# Fitting a nanobody to a TNase-like protein

A methionine lay among the charged side chains of a helix, offering a greasy foothold on the target, a TNase-like domain-containing protein from Bacillaceae. The binder facing it was a nanobody of 125 residues. All structures and binding outcomes here were predicted by computer, not measured in the lab.

Target sequence: MKLTGATETGRIPARLVETIDGDTIKVMVMGKIETVRYLLIDTPESKKPGLCIQPYAREAAIRNENLVKGGPLSLEFEQGNTKDSYGRLLAYVYVDGQSVQEKLLLEGLARVAYIINQPYKYLLEYQSDERMAKEDKRKIWSRPGYVTSRGFNGCGM

Starting nanobody: EVQLVESGGGVVQPGGSLRLSCAASGFTFSYYRMYWYRQAAGIERELIAYILYFGDTEYVDSVKGRFTISRDNSENTMYLQMNSLRAEDTGLYYCARTEPGGLLMGLGPSDIQHWGQGTLVTVSS

Here is the predicted structure of the unmutated complex.
């Protein structure tokens, strides 16, 4: 069963170089060090100079690190969506064959975001994961008004 | 313990119908996507359909329009309604569950953590 058409259909092995935050890592892939920004999700961010830490930002970063260190890492690309304006690879990220994006969404550490160039292979599945976390009020969804269509609203301790 | 138990298999004539059930226990059923696979003689298990937490479904082309997957979260049961059966539908039918955050598309048998024992469907020609 082919779901991606005539483009490269395999997942590409990658080696973790370092974690950046809850939705961004650096990897060695195809002989080059690349920054990977996770497709279709957004996690709360920590900002250092003069900005507060968004609630759950550190937890999202720690969880992402634990996931991506836990086994063989691989990337899958969307047709037409290979890099963003900052030169980062846009990818679906897997560890030991399991989606990192879906785990973060289900655990309430990410929101679905950046739906720009449809279609996306996994958008329906990701939205269902997000809905599960939201209905159970997991983590980011436990704080009324915190998750918005534009991101994460507010600061915490 | 995660347990998945299929039932409803049997012998049916071409053009006939069968309804398979997958009874689940040992986990919170509503929190998991569920999958149907089948295995014909001499072939690897192949994904045929899946159903998401809230009822959205997807099918491989060879069964689309003939098979309908559904779930009843209150009964911890998934179903596969098979209509217009053909000889090539003969095989063992398995229900399956992945771990949370498992693979979305392109699932092979090695990507599945939990299988049922299978129920045999024979379409006699």

That methionine, the target's Met132, touched binder residues Tyr31 in the CDR1 loop and Tyr53 and Phe54 in CDR2. The binder's Arg33 formed a salt bridge with target Glu102, while CDR3 lay against target Tyr94 and Tyr122. Each mutant was made from, and compared with, the best design so far, called the template.

1. The Phe54Gln mutant probably bound far less strongly than the starting template. The phenyl ring had rested on the target's Arg131, Met132 and Glu135, and with glutamine no reliable pose emerged. A polar amide may have been a poor cover for the methionine and the carbon stems of its charged neighbours.

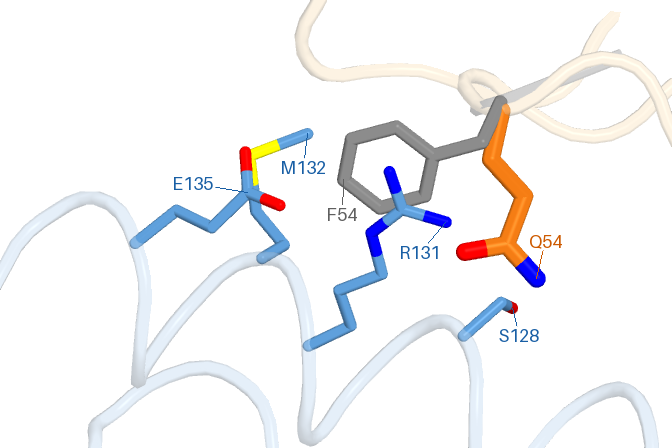
Phe54Gln beside target Ser128, Arg131, Met132 and Glu135, with the old side chain gray, the new one orange and target residues blue. These views use one predicted model apiece and draw its polar contacts as dashes; some don't hold up in repeat predictions, and the text doesn't count them.

2. With Leu52Pro, the binder's predicted affinity fell steeply. Leucine had nestled against target Leu124, Glu125 and Ser128, whereas the mutant could not be placed with confidence. Proline has less reach and restricts the backbone, either of which could have disturbed CDR2.

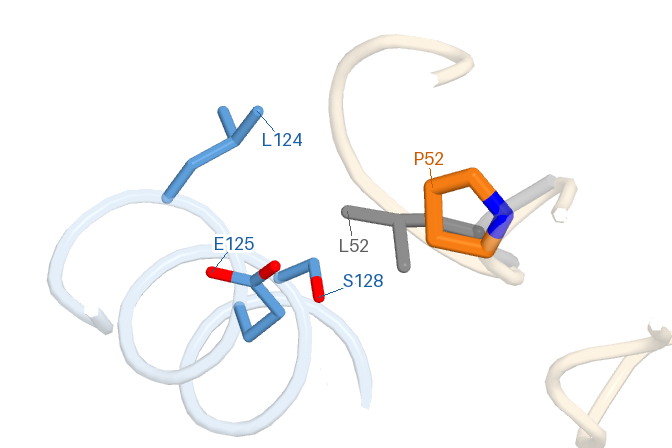
Leu52Pro with target Leu124, Glu125 and Ser128.

3. Leu52Ile was expected to leave the binder far less able to bind. No dependable pose remained, although isoleucine matches leucine in size and greasiness. It branches closer to the backbone, which suggested that shape mattered against this helix.

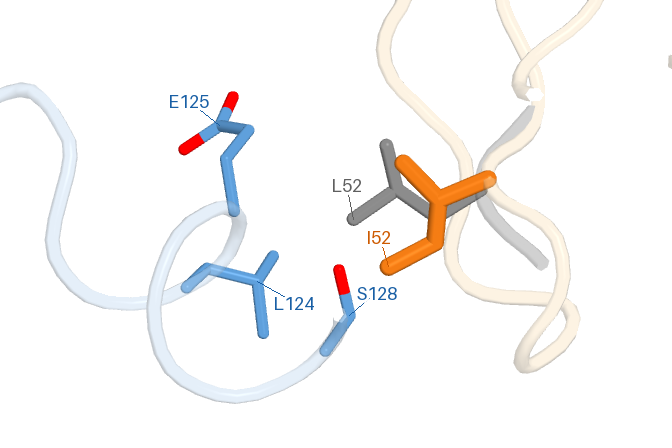
Leu52Ile with target Leu124, Glu125 and Ser128.

4. In the model, Tyr53Ser/Met105Trp appeared to make binding much worse. Tyr53 had touched target Leu106, Ser128, Asp129 and Met132 and hydrogen-bonded to Asp129, while Met105 had leaned on target Tyr122. The mutant had no convincing placement, and the lost ring, the added bulk or both could have been responsible.

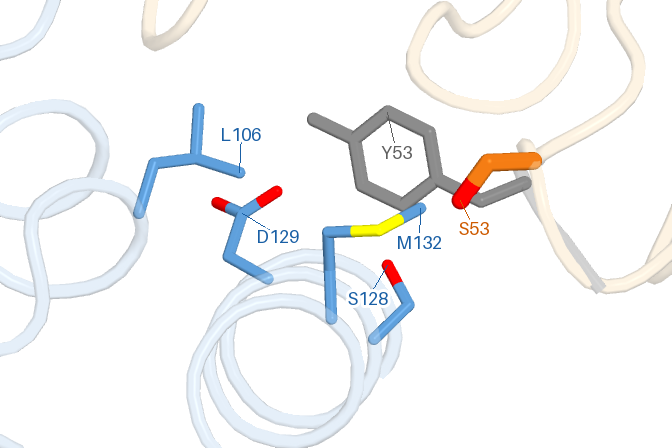
The Tyr53Ser edit with target Leu106, Ser128, Asp129 and Met132.

5. The Tyr53His mutant probably bound much more weakly. Its pose was too uncertain to read contacts from. Histidine is aromatic but shorter than tyrosine, so it may have failed to fill the space between target Leu106 and Met132 while also reaching Asp129.

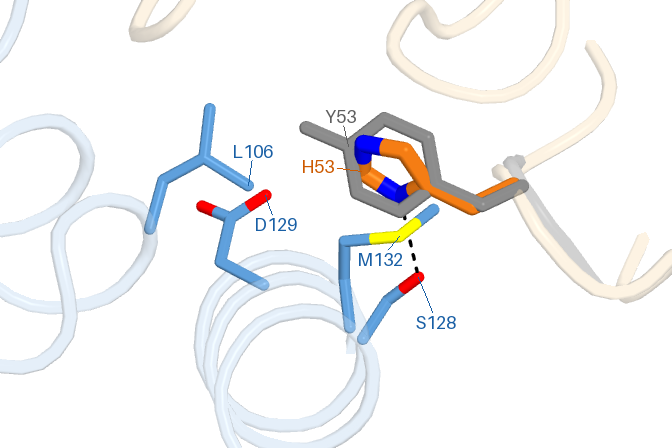
Tyr53His with target Leu106, Ser128, Asp129 and Met132.

6. Phe54Pro sent the computed affinity sharply down, and no trustworthy complex emerged. Like glutamine, proline removed the broad aromatic face from target Arg131, Met132 and Glu135, and it may also have bent the loop.

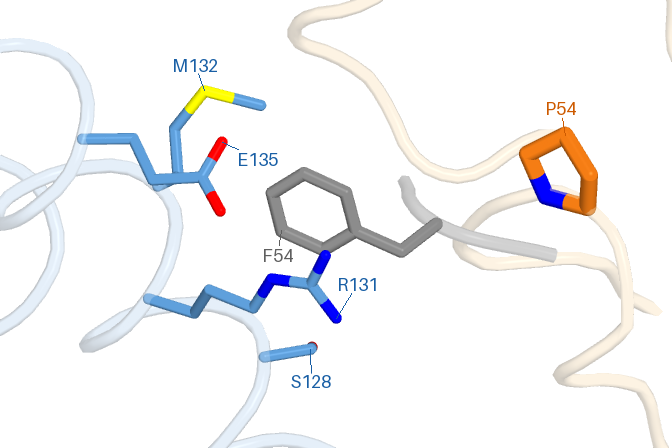
Phe54Pro with target Ser128, Arg131, Met132 and Glu135.

7. Leu104Ser was predicted to leave the binder better able to bind, and this mutant became the template. Leucine had contacted target Glu102, Tyr122 and Glu125, whereas serine only grazed target Arg11. Elsewhere, binder Arg33 settled against target Glu125, and binder Asp111 came near the like-charged target Glu8. A small polar residue may have suited the acidic surroundings, though the contacts did not clearly explain the gain.

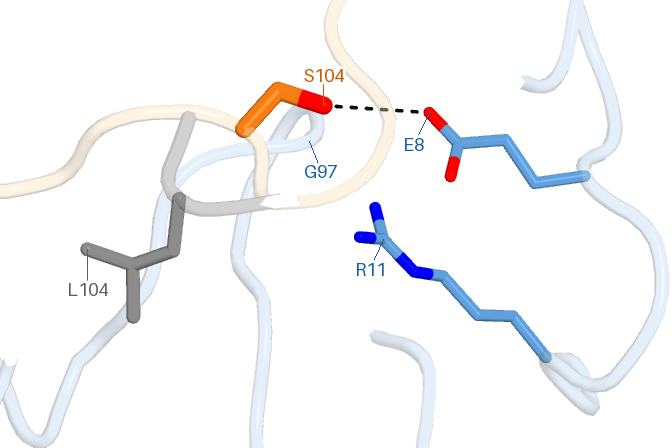
Leu104Ser with target Glu8, Arg11 and Gly97.

8. As modelled, Tyr50Leu made the binder worse at binding. Tyrosine's hydrogen bond to target Glu125 vanished, and leucine found no lasting contact. Binder Asp111 moved away from target Glu8, but binder Glu58 approached target Glu125, presumably trading one repulsion for another.

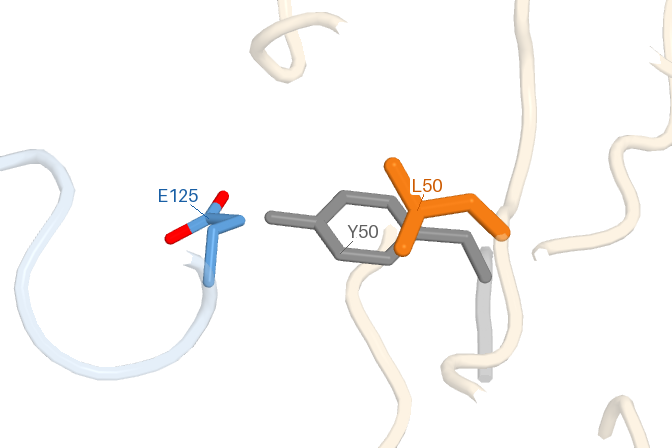
Tyr50Leu with target Glu125.

9. The Tyr50Thr mutant probably bound far less strongly, and it had no well-defined pose. Threonine kept a hydroxyl, but likely on too short a side chain to reach target Glu125 as tyrosine had in this template.

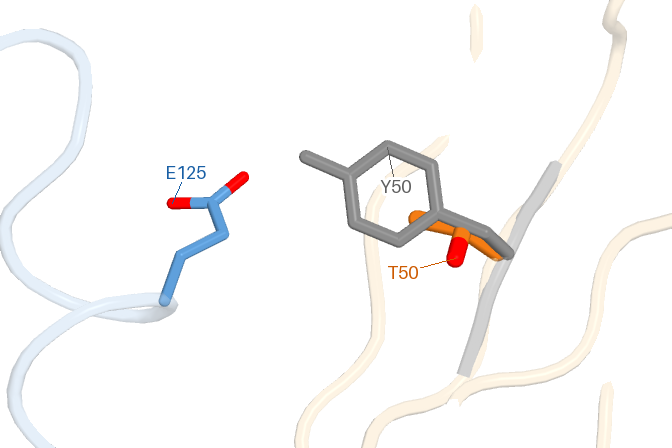
Tyr50Thr with target Glu125.

10. Gly101Leu lowered the predicted affinity. Glycine had only brushed target Gln98, Lys103 and Leu106, while leucine pressed against target Leu106 and Glu107, and binder Asp111 again parted from target Glu8. These seemingly helpful changes did not explain the loss. Perhaps the loop needed glycine's backbone freedom.

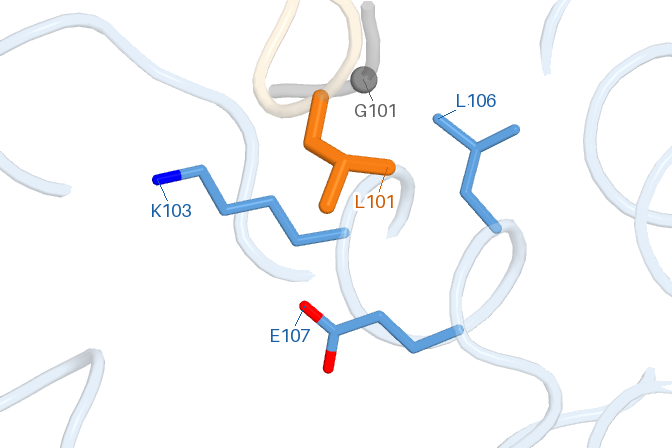
Gly101Leu with target Lys103, Leu106 and Glu107.

11. Met105Trp, now on its own, was expected to leave the binder much less able to bind. Methionine had made only light contact with target Tyr122 and Glu125 in this template, yet tryptophan gave no credible pose. Its rigid double ring may not have fitted where a flexible chain had.

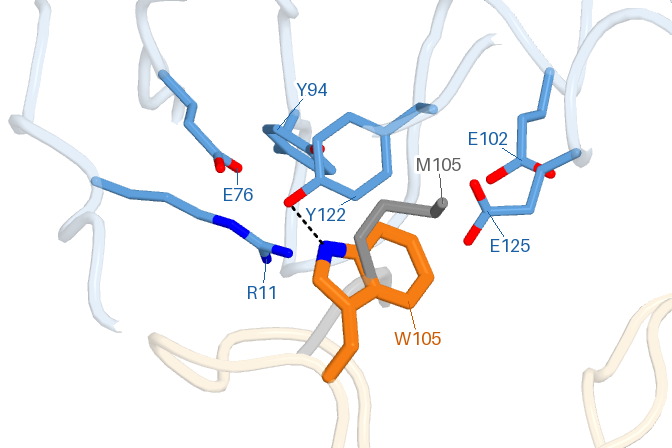
Met105Trp with target Arg11, Glu76, Tyr94, Glu102, Tyr122 and Glu125.

12. In the model, Gly102Tyr/Gly106Leu appeared to improve binding, and both edits entered the template. Binder Gly102 had shared a backbone hydrogen bond with target Ser99, and its replacement lay against target Gln98. Binder position 106 went from skimming target Glu8 to resting on target Tyr94 and Tyr122. The pose shifted: binder Arg33 gained a salt bridge to target Glu125, and binder Pro100 and Leu103 met target Leu106 and Ser99, respectively. Binder Tyr50 lost its hydrogen bond, and Asp111 left target Glu8. Covering the two target tyrosines plausibly helped, but neither edit was tested alone.

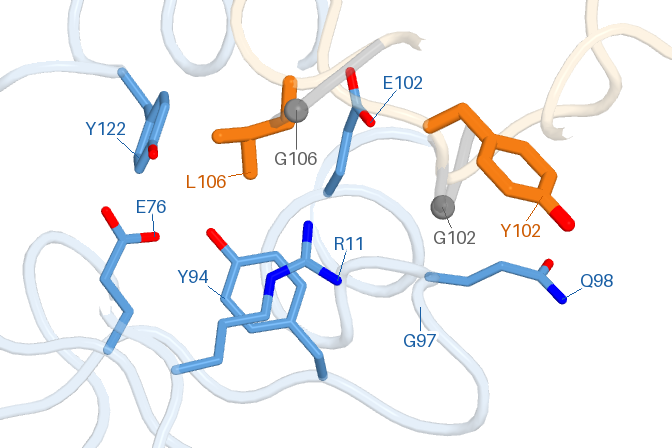
Gly102Tyr/Gly106Leu with target residues including Tyr94, Gly97, Gln98 and Tyr122.

13. With Arg33Lys, the computed affinity rose, and the edit was carried forward. Arginine had formed salt bridges with target Glu102, Glu125 and Asp129. Lysine kept those to the glutamates, while binder Pro100 eased off target Leu106. Lost contacts hardly explained an improvement, though lysine's compact charged tip may have fitted the glutamates better.

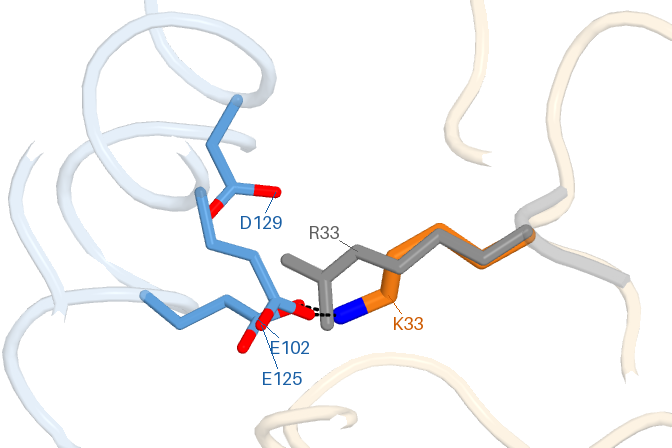
Arg33Lys with target Glu102, Glu125 and Asp129.

14. The Leu52Asn/Phe54His mutant probably bound far more weakly. Leucine had sat on target Glu125 and Ser128, and phenylalanine on target Arg131, Met132 and Glu135. Making both more polar left no reliable pose, possibly through lost hydrophobic packing, though the two effects could not be separated.

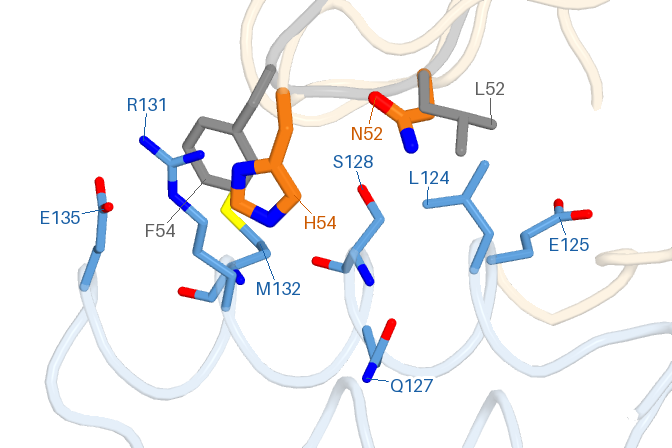
Leu52Asn/Phe54His with target residues including Glu125, Ser128, Arg131, Met132 and Glu135.

15. Phe54Gln, repeated on the current template, reduced the predicted affinity. This time a pose held, with glutamine hydrogen-bonding to target Ser128 and touching Arg131. Its position no longer covered target Met132 or Glu135, however, and binder Leu103 lost its packing against target Glu102. The new hydrogen bond apparently did not repay the loss of the ring.

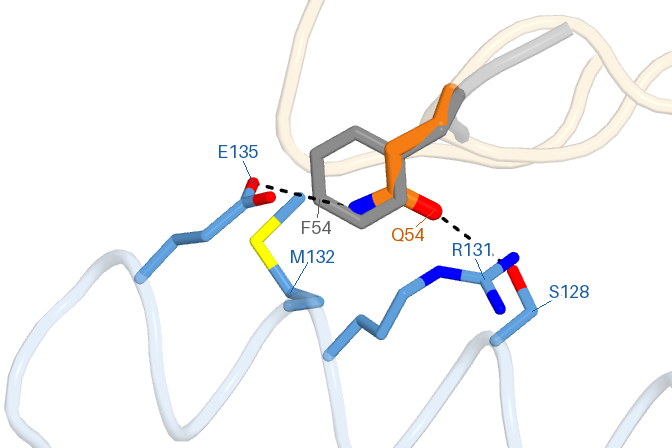
Phe54Gln with target Ser128, Arg131, Met132 and Glu135.

16. Pro100Asp/Tyr102Asn was predicted to leave the binder far less able to bind. Proline had lightly touched target Gln98, Lys103 and Leu106, and tyrosine had rested on Gln98. The mutant's placement was uncertain. A looser loop, a new negative charge near an acidic surface or the missing ring could each have contributed.

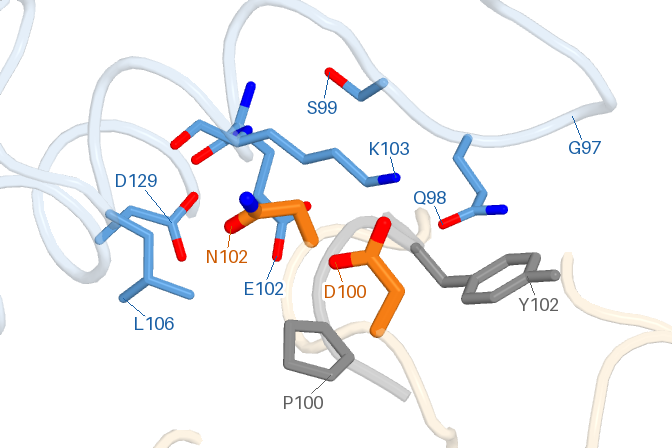
Pro100Asp/Tyr102Asn with target residues including Gln98, Glu102, Lys103, Leu106 and Asp129.

17. As modelled, Leu52Gly made the binder much worse at binding. Glycine kept none of leucine's hold on target Glu125 and Ser128, the pose moved, and binder Leu103 slipped off target Glu102. Together with the proline and isoleucine mutants, this suggested that leucine's particular shape helped seat the binder.

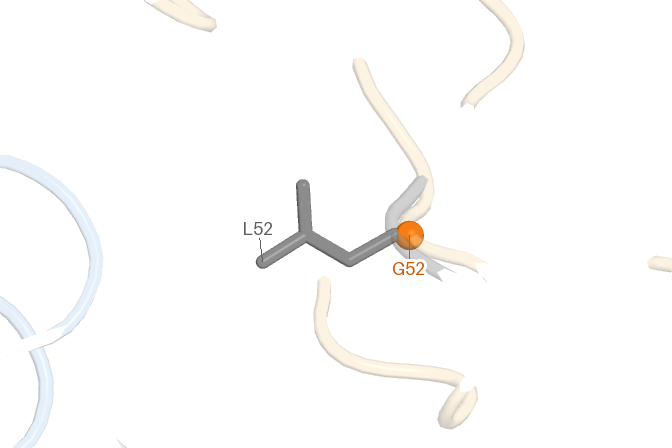
Leu52Gly, with no target residue near enough to be drawn.

The best design overall was mutant 13, which carried Arg33Lys/Gly102Tyr/Leu104Ser/Gly106Leu. It was predicted to bind far better than the start, with a confidently modelled interface.

Final sequence: EVQLVESGGGVVQPGGSLRLSCAASGFTFSYYKMYWYRQAAGIERELIAYILYFGDTEYVDSVKGRFTISRDNSENTMYLQMNSLRAEDTGLYYCARTEPGYLSMLLGPSDIQHWGQGTLVTVSS

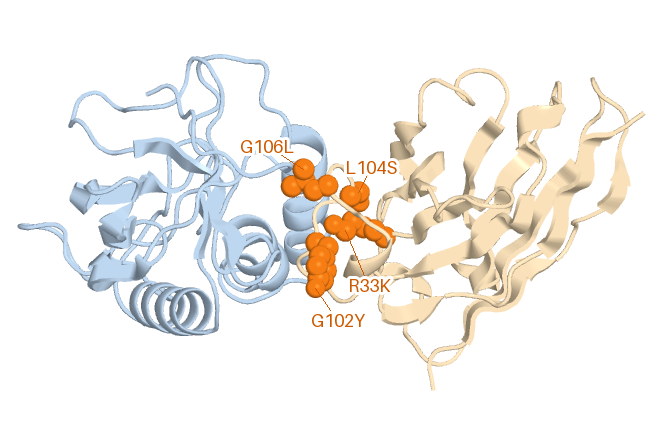
The whole final complex, with the target pale blue, the binder pale orange and side chains that differ from the start as orange spheres.

Along the target helix bearing Met132, the predictions favored a binder with leucine at 52, tyrosine at 53 to reach target Asp129, and phenylalanine at 54. Binder Tyr31, never varied, also touched Met132 and hydrogen-bonded to target Asp136. Opposite target Glu102 and Glu125, lysine was preferred to arginine at binder position 33.

In CDR3, they favored glycine at 101, whose backbone finally bonded to target Ser99, and serine at 104, which came to hydrogen-bond with target Glu125. Binder Tyr102 and Leu106 were favored as a pair, with that leucine joining binder Leu103 and Met105 on the patch around target Tyr94 and Tyr122. The changes to avoid, by these predictions, were shrinking, reshaping or adding polarity to binder positions 52 to 54, adding bulk at 101 or 105, combining Asp100 with Asn102, and replacing Tyr50, at least while it bonded to target Glu125.